The target is ribosomal RNA large subunit methyltransferase H from Clostridia, or possibly one domain of it. The site is a surface of helices and an adjoining loop, where nonpolar side chains lie among charged ones.

Target sequence: MVGVKFITLGTLKEQYLREAAAEYEKRLSAFCKIQIIQLKEEKLPDSPTDGEIEKALEREAEKVMAEIPPRAYKIAMCVEGKQLSSEELAQKLGEISERYGEVCFIIGSSHGLSDKVKKACDARISVSKLTFPHQLMRVLLLEAVYRGFNILKGTKYHK

Starting design, a minibinder of 94 residues: SSRVRAKNGQTPEEAAEEVFRDLERVLAARGEPVDYARPGSPAYLLLFIVFPKRAEALVEEGQFDTKEEFEAFSLEFFKAVWELYKERERAAAQ

All structures and effects on binding described here are inferred by computation, and none has been observed experimentally.

The binder starts out facing the target with helices 2 and 3. They cover the target's loop from Leu130 to Pro133 and reach helical residues including Tyr16, Tyr24, Leu136 and Arg147. Each design makes one substitution in the reference, meaning the best design so far, and is compared with it.

The first design changes glutamate 56 to isoleucine in binder helix 2, where the glutamate lies against the target's Leu130. The substitution is computed to be unfavorable. Ile56 still meets Leu130, but the binder shifts: its Trp82 gains the target's Ala20 and Glu23, while its Phe48 loses Ala20 and Val139. A side chain branched close to the backbone may fit awkwardly here.

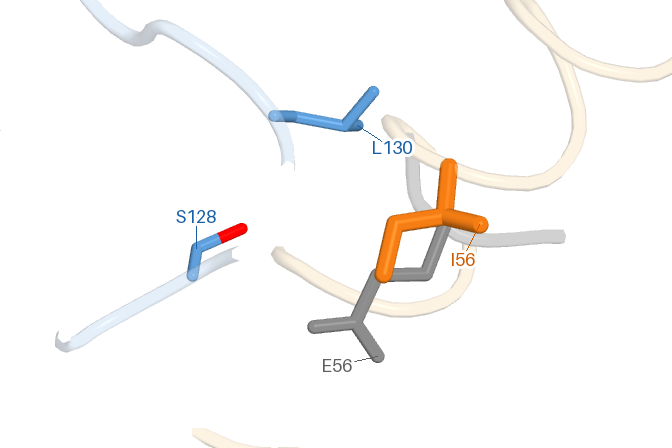
Glutamate 56 to isoleucine beside the target's Ser128 and Leu130, with the old side chain gray, the new one orange and target residues blue. In every panel, a dashed line is a polar contact in that particular model; the text follows the consensus of the predictions, so the two can differ.

In binder helix 3, Phe70 rests on the target's Leu130, Thr131 and Phe132. On changing phenylalanine 70 to tyrosine, the modelled interface deteriorates. The tyrosine only grazes those loop residues, and the binder moves. There is probably little room for the added hydroxyl, which is also costly to bury without a partner.

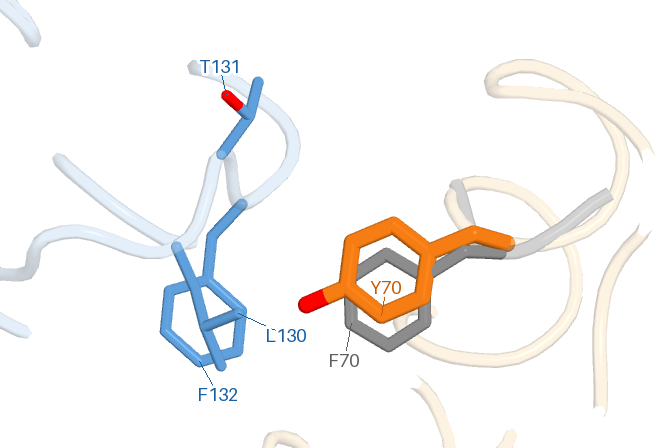
Phenylalanine 70 to tyrosine near the target's Leu130, Thr131 and Phe132, with the old binder overlaid on the new pose.

Further along helix 3, phenylalanine 78 to leucine replaces a ring that touches the target's Tyr16, Leu17 and Leu136. This is predicted to be very harmful. Leucine keeps only Leu136, and the pose changes. Hydrophobicity alone seems insufficient, since the smaller side chain does not span the gap between the target's helices.

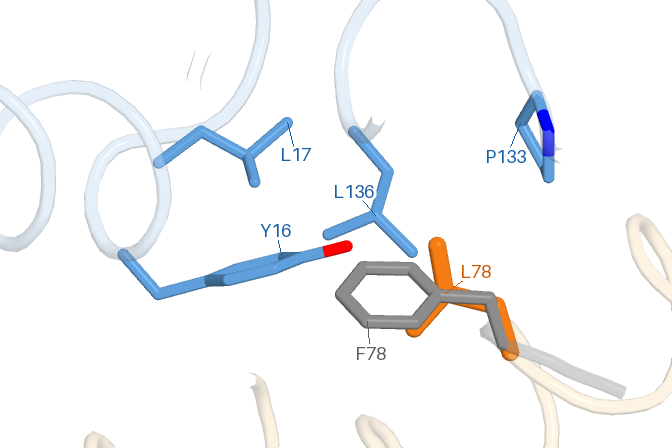
Phenylalanine 78 to leucine among the target's Tyr16, Leu17, Pro133 and Leu136.

The next design takes phenylalanine 51 to arginine in helix 2, where the ring contacts the target's Phe132 and Leu136. The computed effect is unfavorable. Arginine makes only glancing contact with Phe132 and Leu140 as the binder repositions. This nonpolar patch likely offers nothing to compensate for taking a charge out of water.

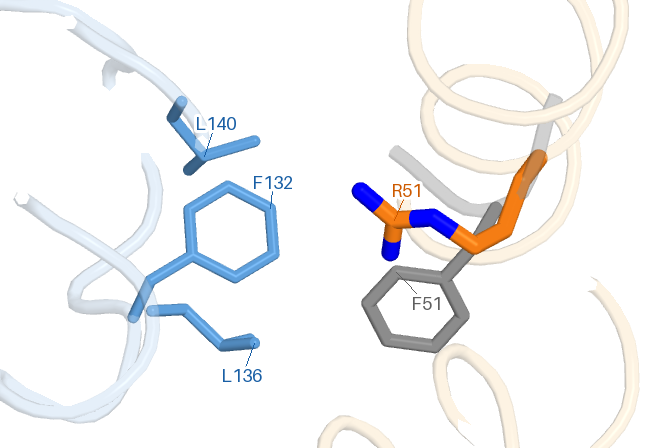
Phenylalanine 51 to arginine, with the target's Phe132, Leu136 and Leu140.

Trp82, in binder helix 3, leans on the target's Tyr16. Changing tryptophan 82 to isoleucine is computed to be strongly unfavorable. The binder can no longer be placed reliably on the target, so there are no new contacts to interpret. The broad indole ring may be needed to seat this end of the helix.

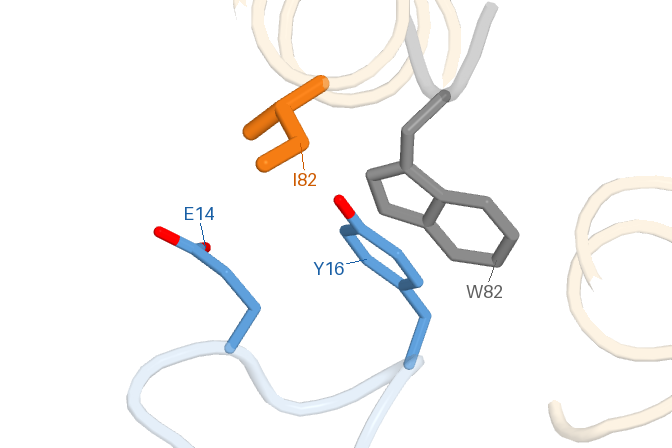
Tryptophan 82 to isoleucine, with the target's Glu14 and Tyr16.

Glutamate 56 to tyrosine returns to the helix 2 position beside the target's Leu130. The modelled interface deteriorates. Tyrosine reaches both Lys129 and Leu130, but the binder's Leu45 loses the target's Arg27 and its Lys67 loses Thr131. With isoleucine also faring poorly, the position may prefer a flexible, charged side chain to extra nonpolar surface.

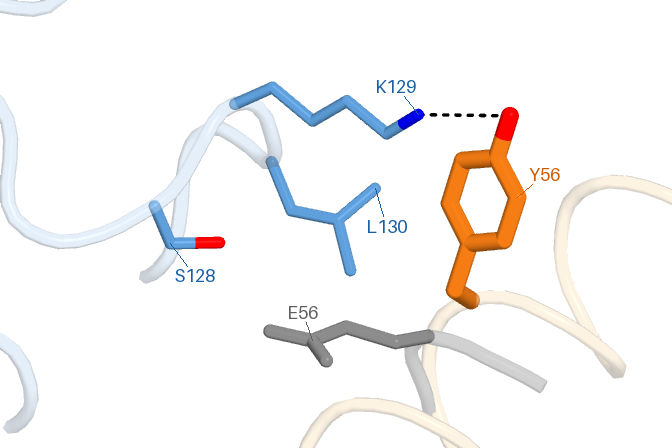
Glutamate 56 to tyrosine alongside the target's Ser128, Lys129 and Leu130.

Another design changes phenylalanine 70 to histidine, at the helix 3 contact with the target's Leu130, Thr131 and Phe132. It is predicted to be severely harmful. No dependable arrangement of the complex emerges. A smaller, more polar ring is plausibly a poor match for the loop's nonpolar side chains.

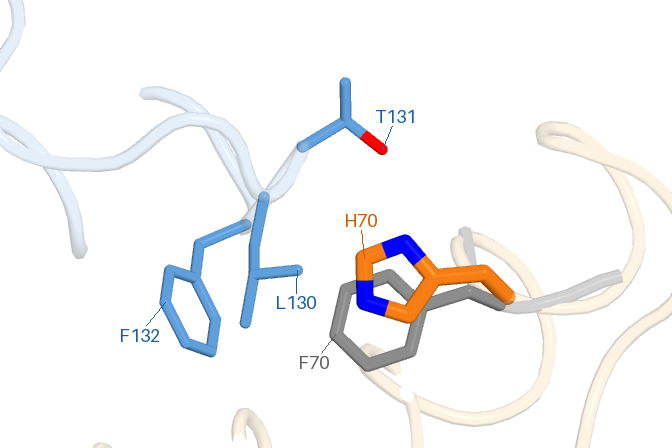
Phenylalanine 70 to histidine, overlaid on the earlier design's pose, with the target's Leu130, Thr131 and Phe132.

Phenylalanine 70 to leucine puts an aliphatic side chain in place of the ring on those same loop residues. This substitution is computed to be unfavorable. Leu70 retains the target's Thr131 but gives up Leu130 and Phe132. Taken together, the variants suggest that the loop needs both the shape and the nonpolar character of phenylalanine. The starting design is still the reference.

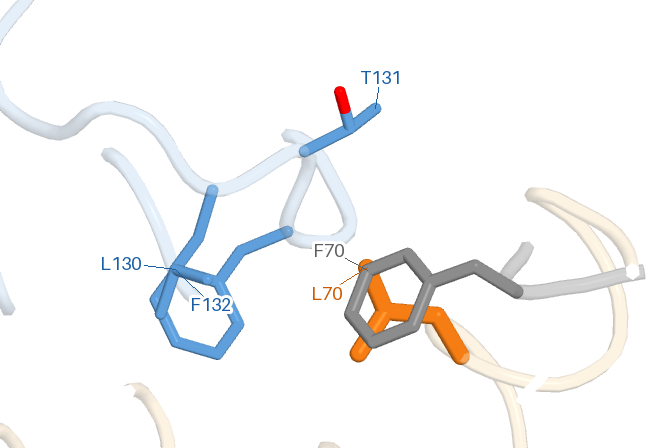
Phenylalanine 70 to leucine facing the target's Leu130, Thr131 and Phe132.

In helix 2, the binder's Ile49 lies against the target's Arg147. With isoleucine 49 to lysine, the modelled interface improves, and this design becomes the reference. Lysine keeps the contact, although it brings two positive charges close together. The binder also shifts: its Pro39 meets the target's Arg27, its Leu45 backbone hydrogen bonds to Arg147, and its Phe51 reaches Leu140, while some earlier contacts of its Leu45 and Phe48 disappear. The local chemistry does not explain the gain, which may come from the new pose.

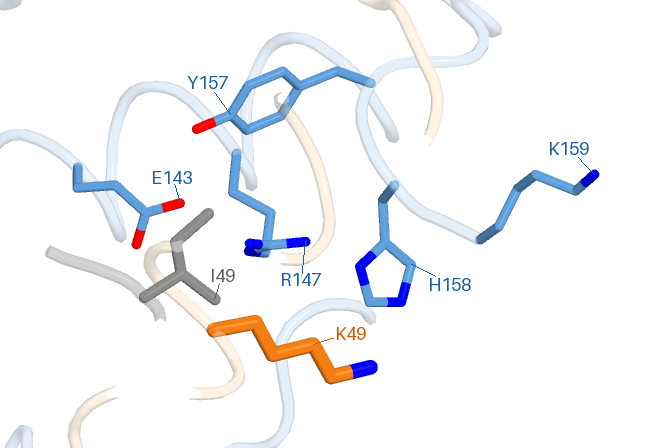
Isoleucine 49 to lysine, with the target's Glu143, Arg147 and Tyr157 through Lys159.

In this reference, the binder's Trp82 sits over the target's Ala20 and Glu23. Tryptophan 82 to arginine is predicted to be highly harmful. Arginine keeps Ala20 and forms a salt bridge with Glu23, but the binder moves again, losing the Pro39 contact and the Leu45 hydrogen bond it has just gained. The ion pair and new hydrogen bonds to the target's C-terminal tail apparently cannot make up for the ring.

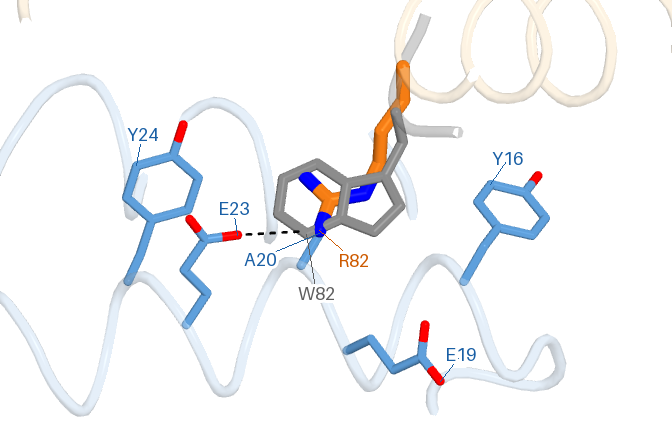
Tryptophan 82 to arginine near the target's Tyr16, Glu19, Ala20, Glu23 and Tyr24.

Leucine 45 to lysine alters a helix 2 residue that touches the target's Tyr157 and His158 and hydrogen bonds through its backbone to Arg147. The change is predicted to be harmless, with no real gain, and is not carried forward. Lysine lies along the target's tail and hydrogen bonds to the backbone of Lys156, Tyr157 and Lys159. Losses elsewhere may offset this, as the binder's Lys49 leaves Arg147 and its Glu56 leaves Leu130.

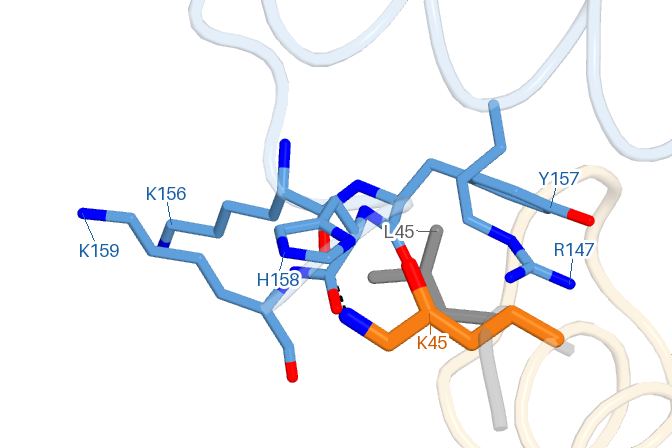
Leucine 45 to lysine, with the target's Arg147 and Lys156 through Lys159.

Pro42, early in binder helix 2, has no consistent contact with the target. Changing proline 42 to valine is computed to be unfavorable. Valine has no regular partner either, yet the binder's Pro39 loses the target's Arg27, and its Leu45 loses Arg147 and Tyr157. The effect looks indirect, perhaps because proline's restricted backbone helps position the start of the helix.

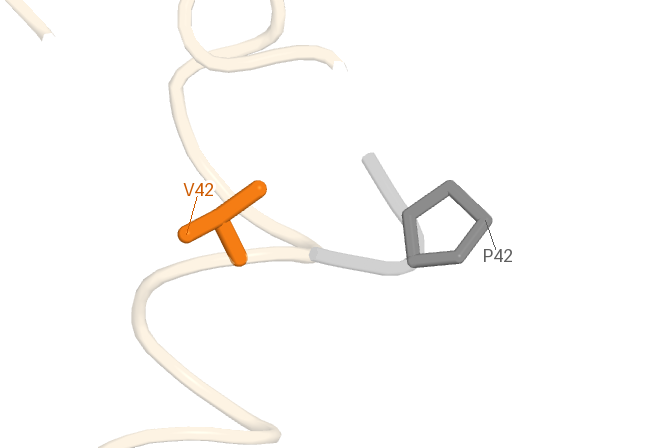
Proline 42 to valine, with the old binder overlaid on the new pose and no target residue near enough to draw.

Proline 52 to isoleucine falls within helix 2, where the proline just brushes the target's Leu130. The modelled interface improves greatly, and the substitution joins Lys49 in the reference. Ile52 settles against the target's Leu140, which the binder's Phe48 now also reaches, and Lys49 no longer holds its charge close to that of Arg147. Isoleucine probably fills out the hydrophobic center. It also restores a backbone amide hydrogen, which may make the helix more regular.

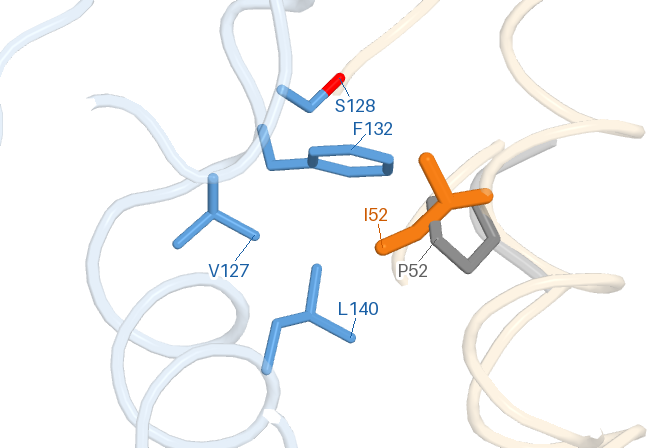
Proline 52 to isoleucine among the target's Val127, Ser128, Phe132 and Leu140.

In helix 3, the binder's Lys67 touches the target's Thr131. Lysine 67 to glutamine is computed to be about neutral, so the reference stands. Glutamine hydrogen bonds to the backbone of Thr131, while the binder's Phe70 loses its contact with that residue. This looks like an even exchange.

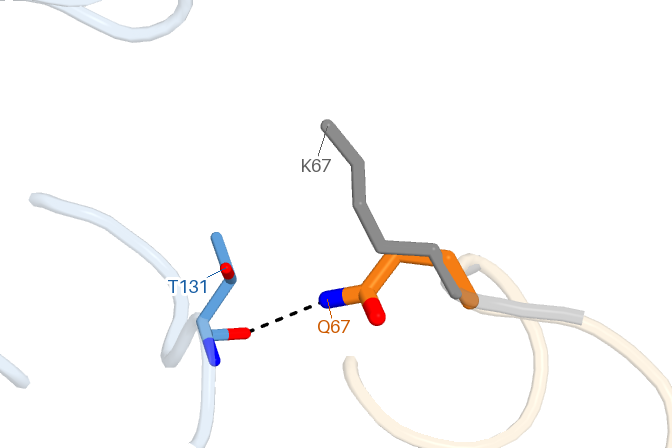
Lysine 67 to glutamine next to the target's Thr131.

Tryptophan 82 to histidine exchanges the helix 3 ring that now covers the target's Ala20, Glu23 and Tyr24. The modelled interface deteriorates sharply. Histidine instead touches Tyr16 and hydrogen bonds to Glu19. The binder also loses the hydrogen bond from its Glu56 to Ser128 and the salt bridge from its Lys86 to Glu23. As with isoleucine and arginine, the likely shortfall is the lack of a large, flat surface.

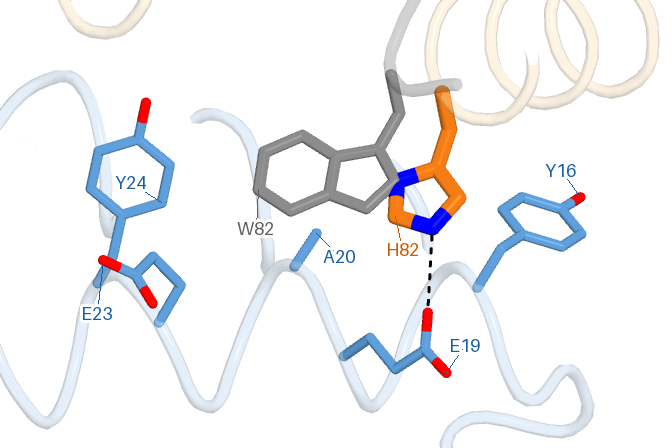
Tryptophan 82 to histidine, with the target's Tyr16, Glu19, Ala20, Glu23 and Tyr24.

Arg38, in the binder loop before helix 2, skims the target's Tyr157. Changing arginine 38 to valine is predicted to be harmless but no help, and the reference keeps arginine. Valine makes no lasting contact with the target, which suggests that this side chain contributes little to the interface.

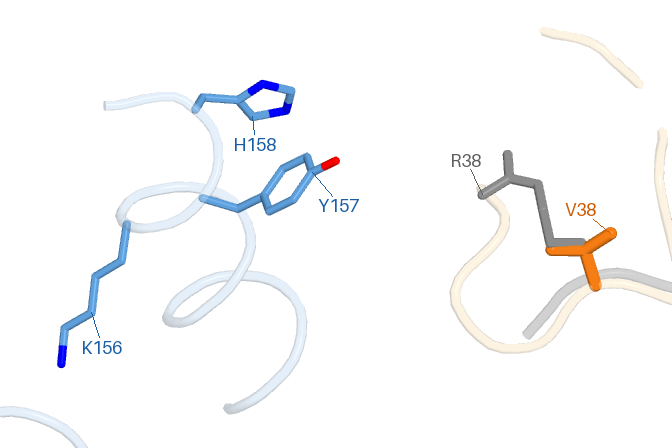
Arginine 38 to valine, with the target's Lys156, Tyr157 and His158.

Tyrosine 44 to aspartate replaces a helix 2 ring that lies against the target's Tyr24, Arg27 and Tyr146 and hydrogen bonds to the first two. The substitution is computed to be favorable and is carried forward. Aspartate forms a salt bridge with Arg27 and a hydrogen bond with Tyr146. The backbone of the binder's Gly40 also bonds to Tyr146, although its Lys86 loses the salt bridge to Glu23. A short, negative side chain seems to complement this polar patch better than the ring does.

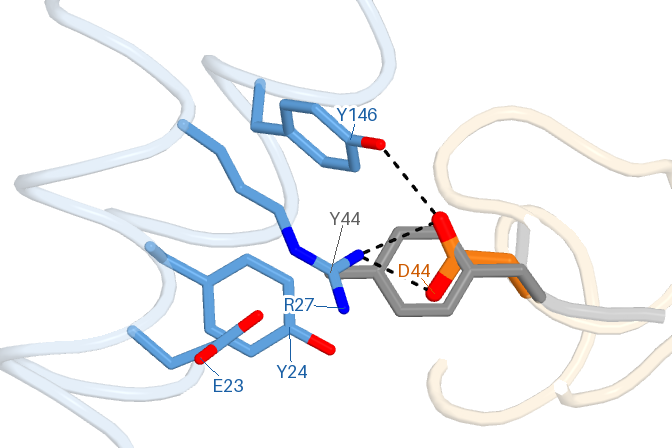
Tyrosine 44 to aspartate among the target's Glu23, Tyr24, Arg27 and Tyr146.

The best design overall combines isoleucine 49 to lysine, proline 52 to isoleucine and tyrosine 44 to aspartate. It is computed to be far more favorable than the start, and its interface is predicted with confidence.

Final sequence: SSRVRAKNGQTPEEAAEEVFRDLERVLAARGEPVDYARPGSPADLLLFKVFIKRAEALVEEGQFDTKEEFEAFSLEFFKAVWELYKERERAAAQ

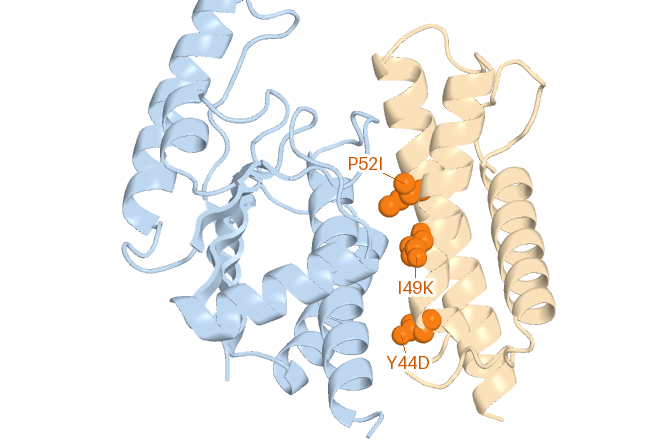
The whole final complex, with the target pale blue, the binder pale orange and the side chains that differ from the start as orange spheres.

For this target, the predictions favor a hydrophobic face built around aromatic side chains. The binder's Phe70 covers the target's Leu130 and Phe132, its Phe51 meets Phe132 and Leu140, its Phe78 bridges Tyr16 and Leu136, and its Trp82 spreads over the helix around Ala20. Every replacement tried at these positions is predicted to be harmful, and all those at 78 and 82 severely so. The largest computed gain comes from a nonpolar isoleucine at binder position 52, against the target's Leu140.

Around that center, the predictions favor aspartate at binder position 44 for the target's Arg27 and Tyr146, and glutamate at 56 beside the target's Ser128. They also favor lysine at 49, whose benefit may depend on the pose, and proline at 42, although it has no direct contact. Binder positions 38, 45 and 67 each tolerate the one substitution tried. The changes to avoid are shrinking the aromatic residues, making them more polar, and accepting a new local contact that unseats the rest of the binder.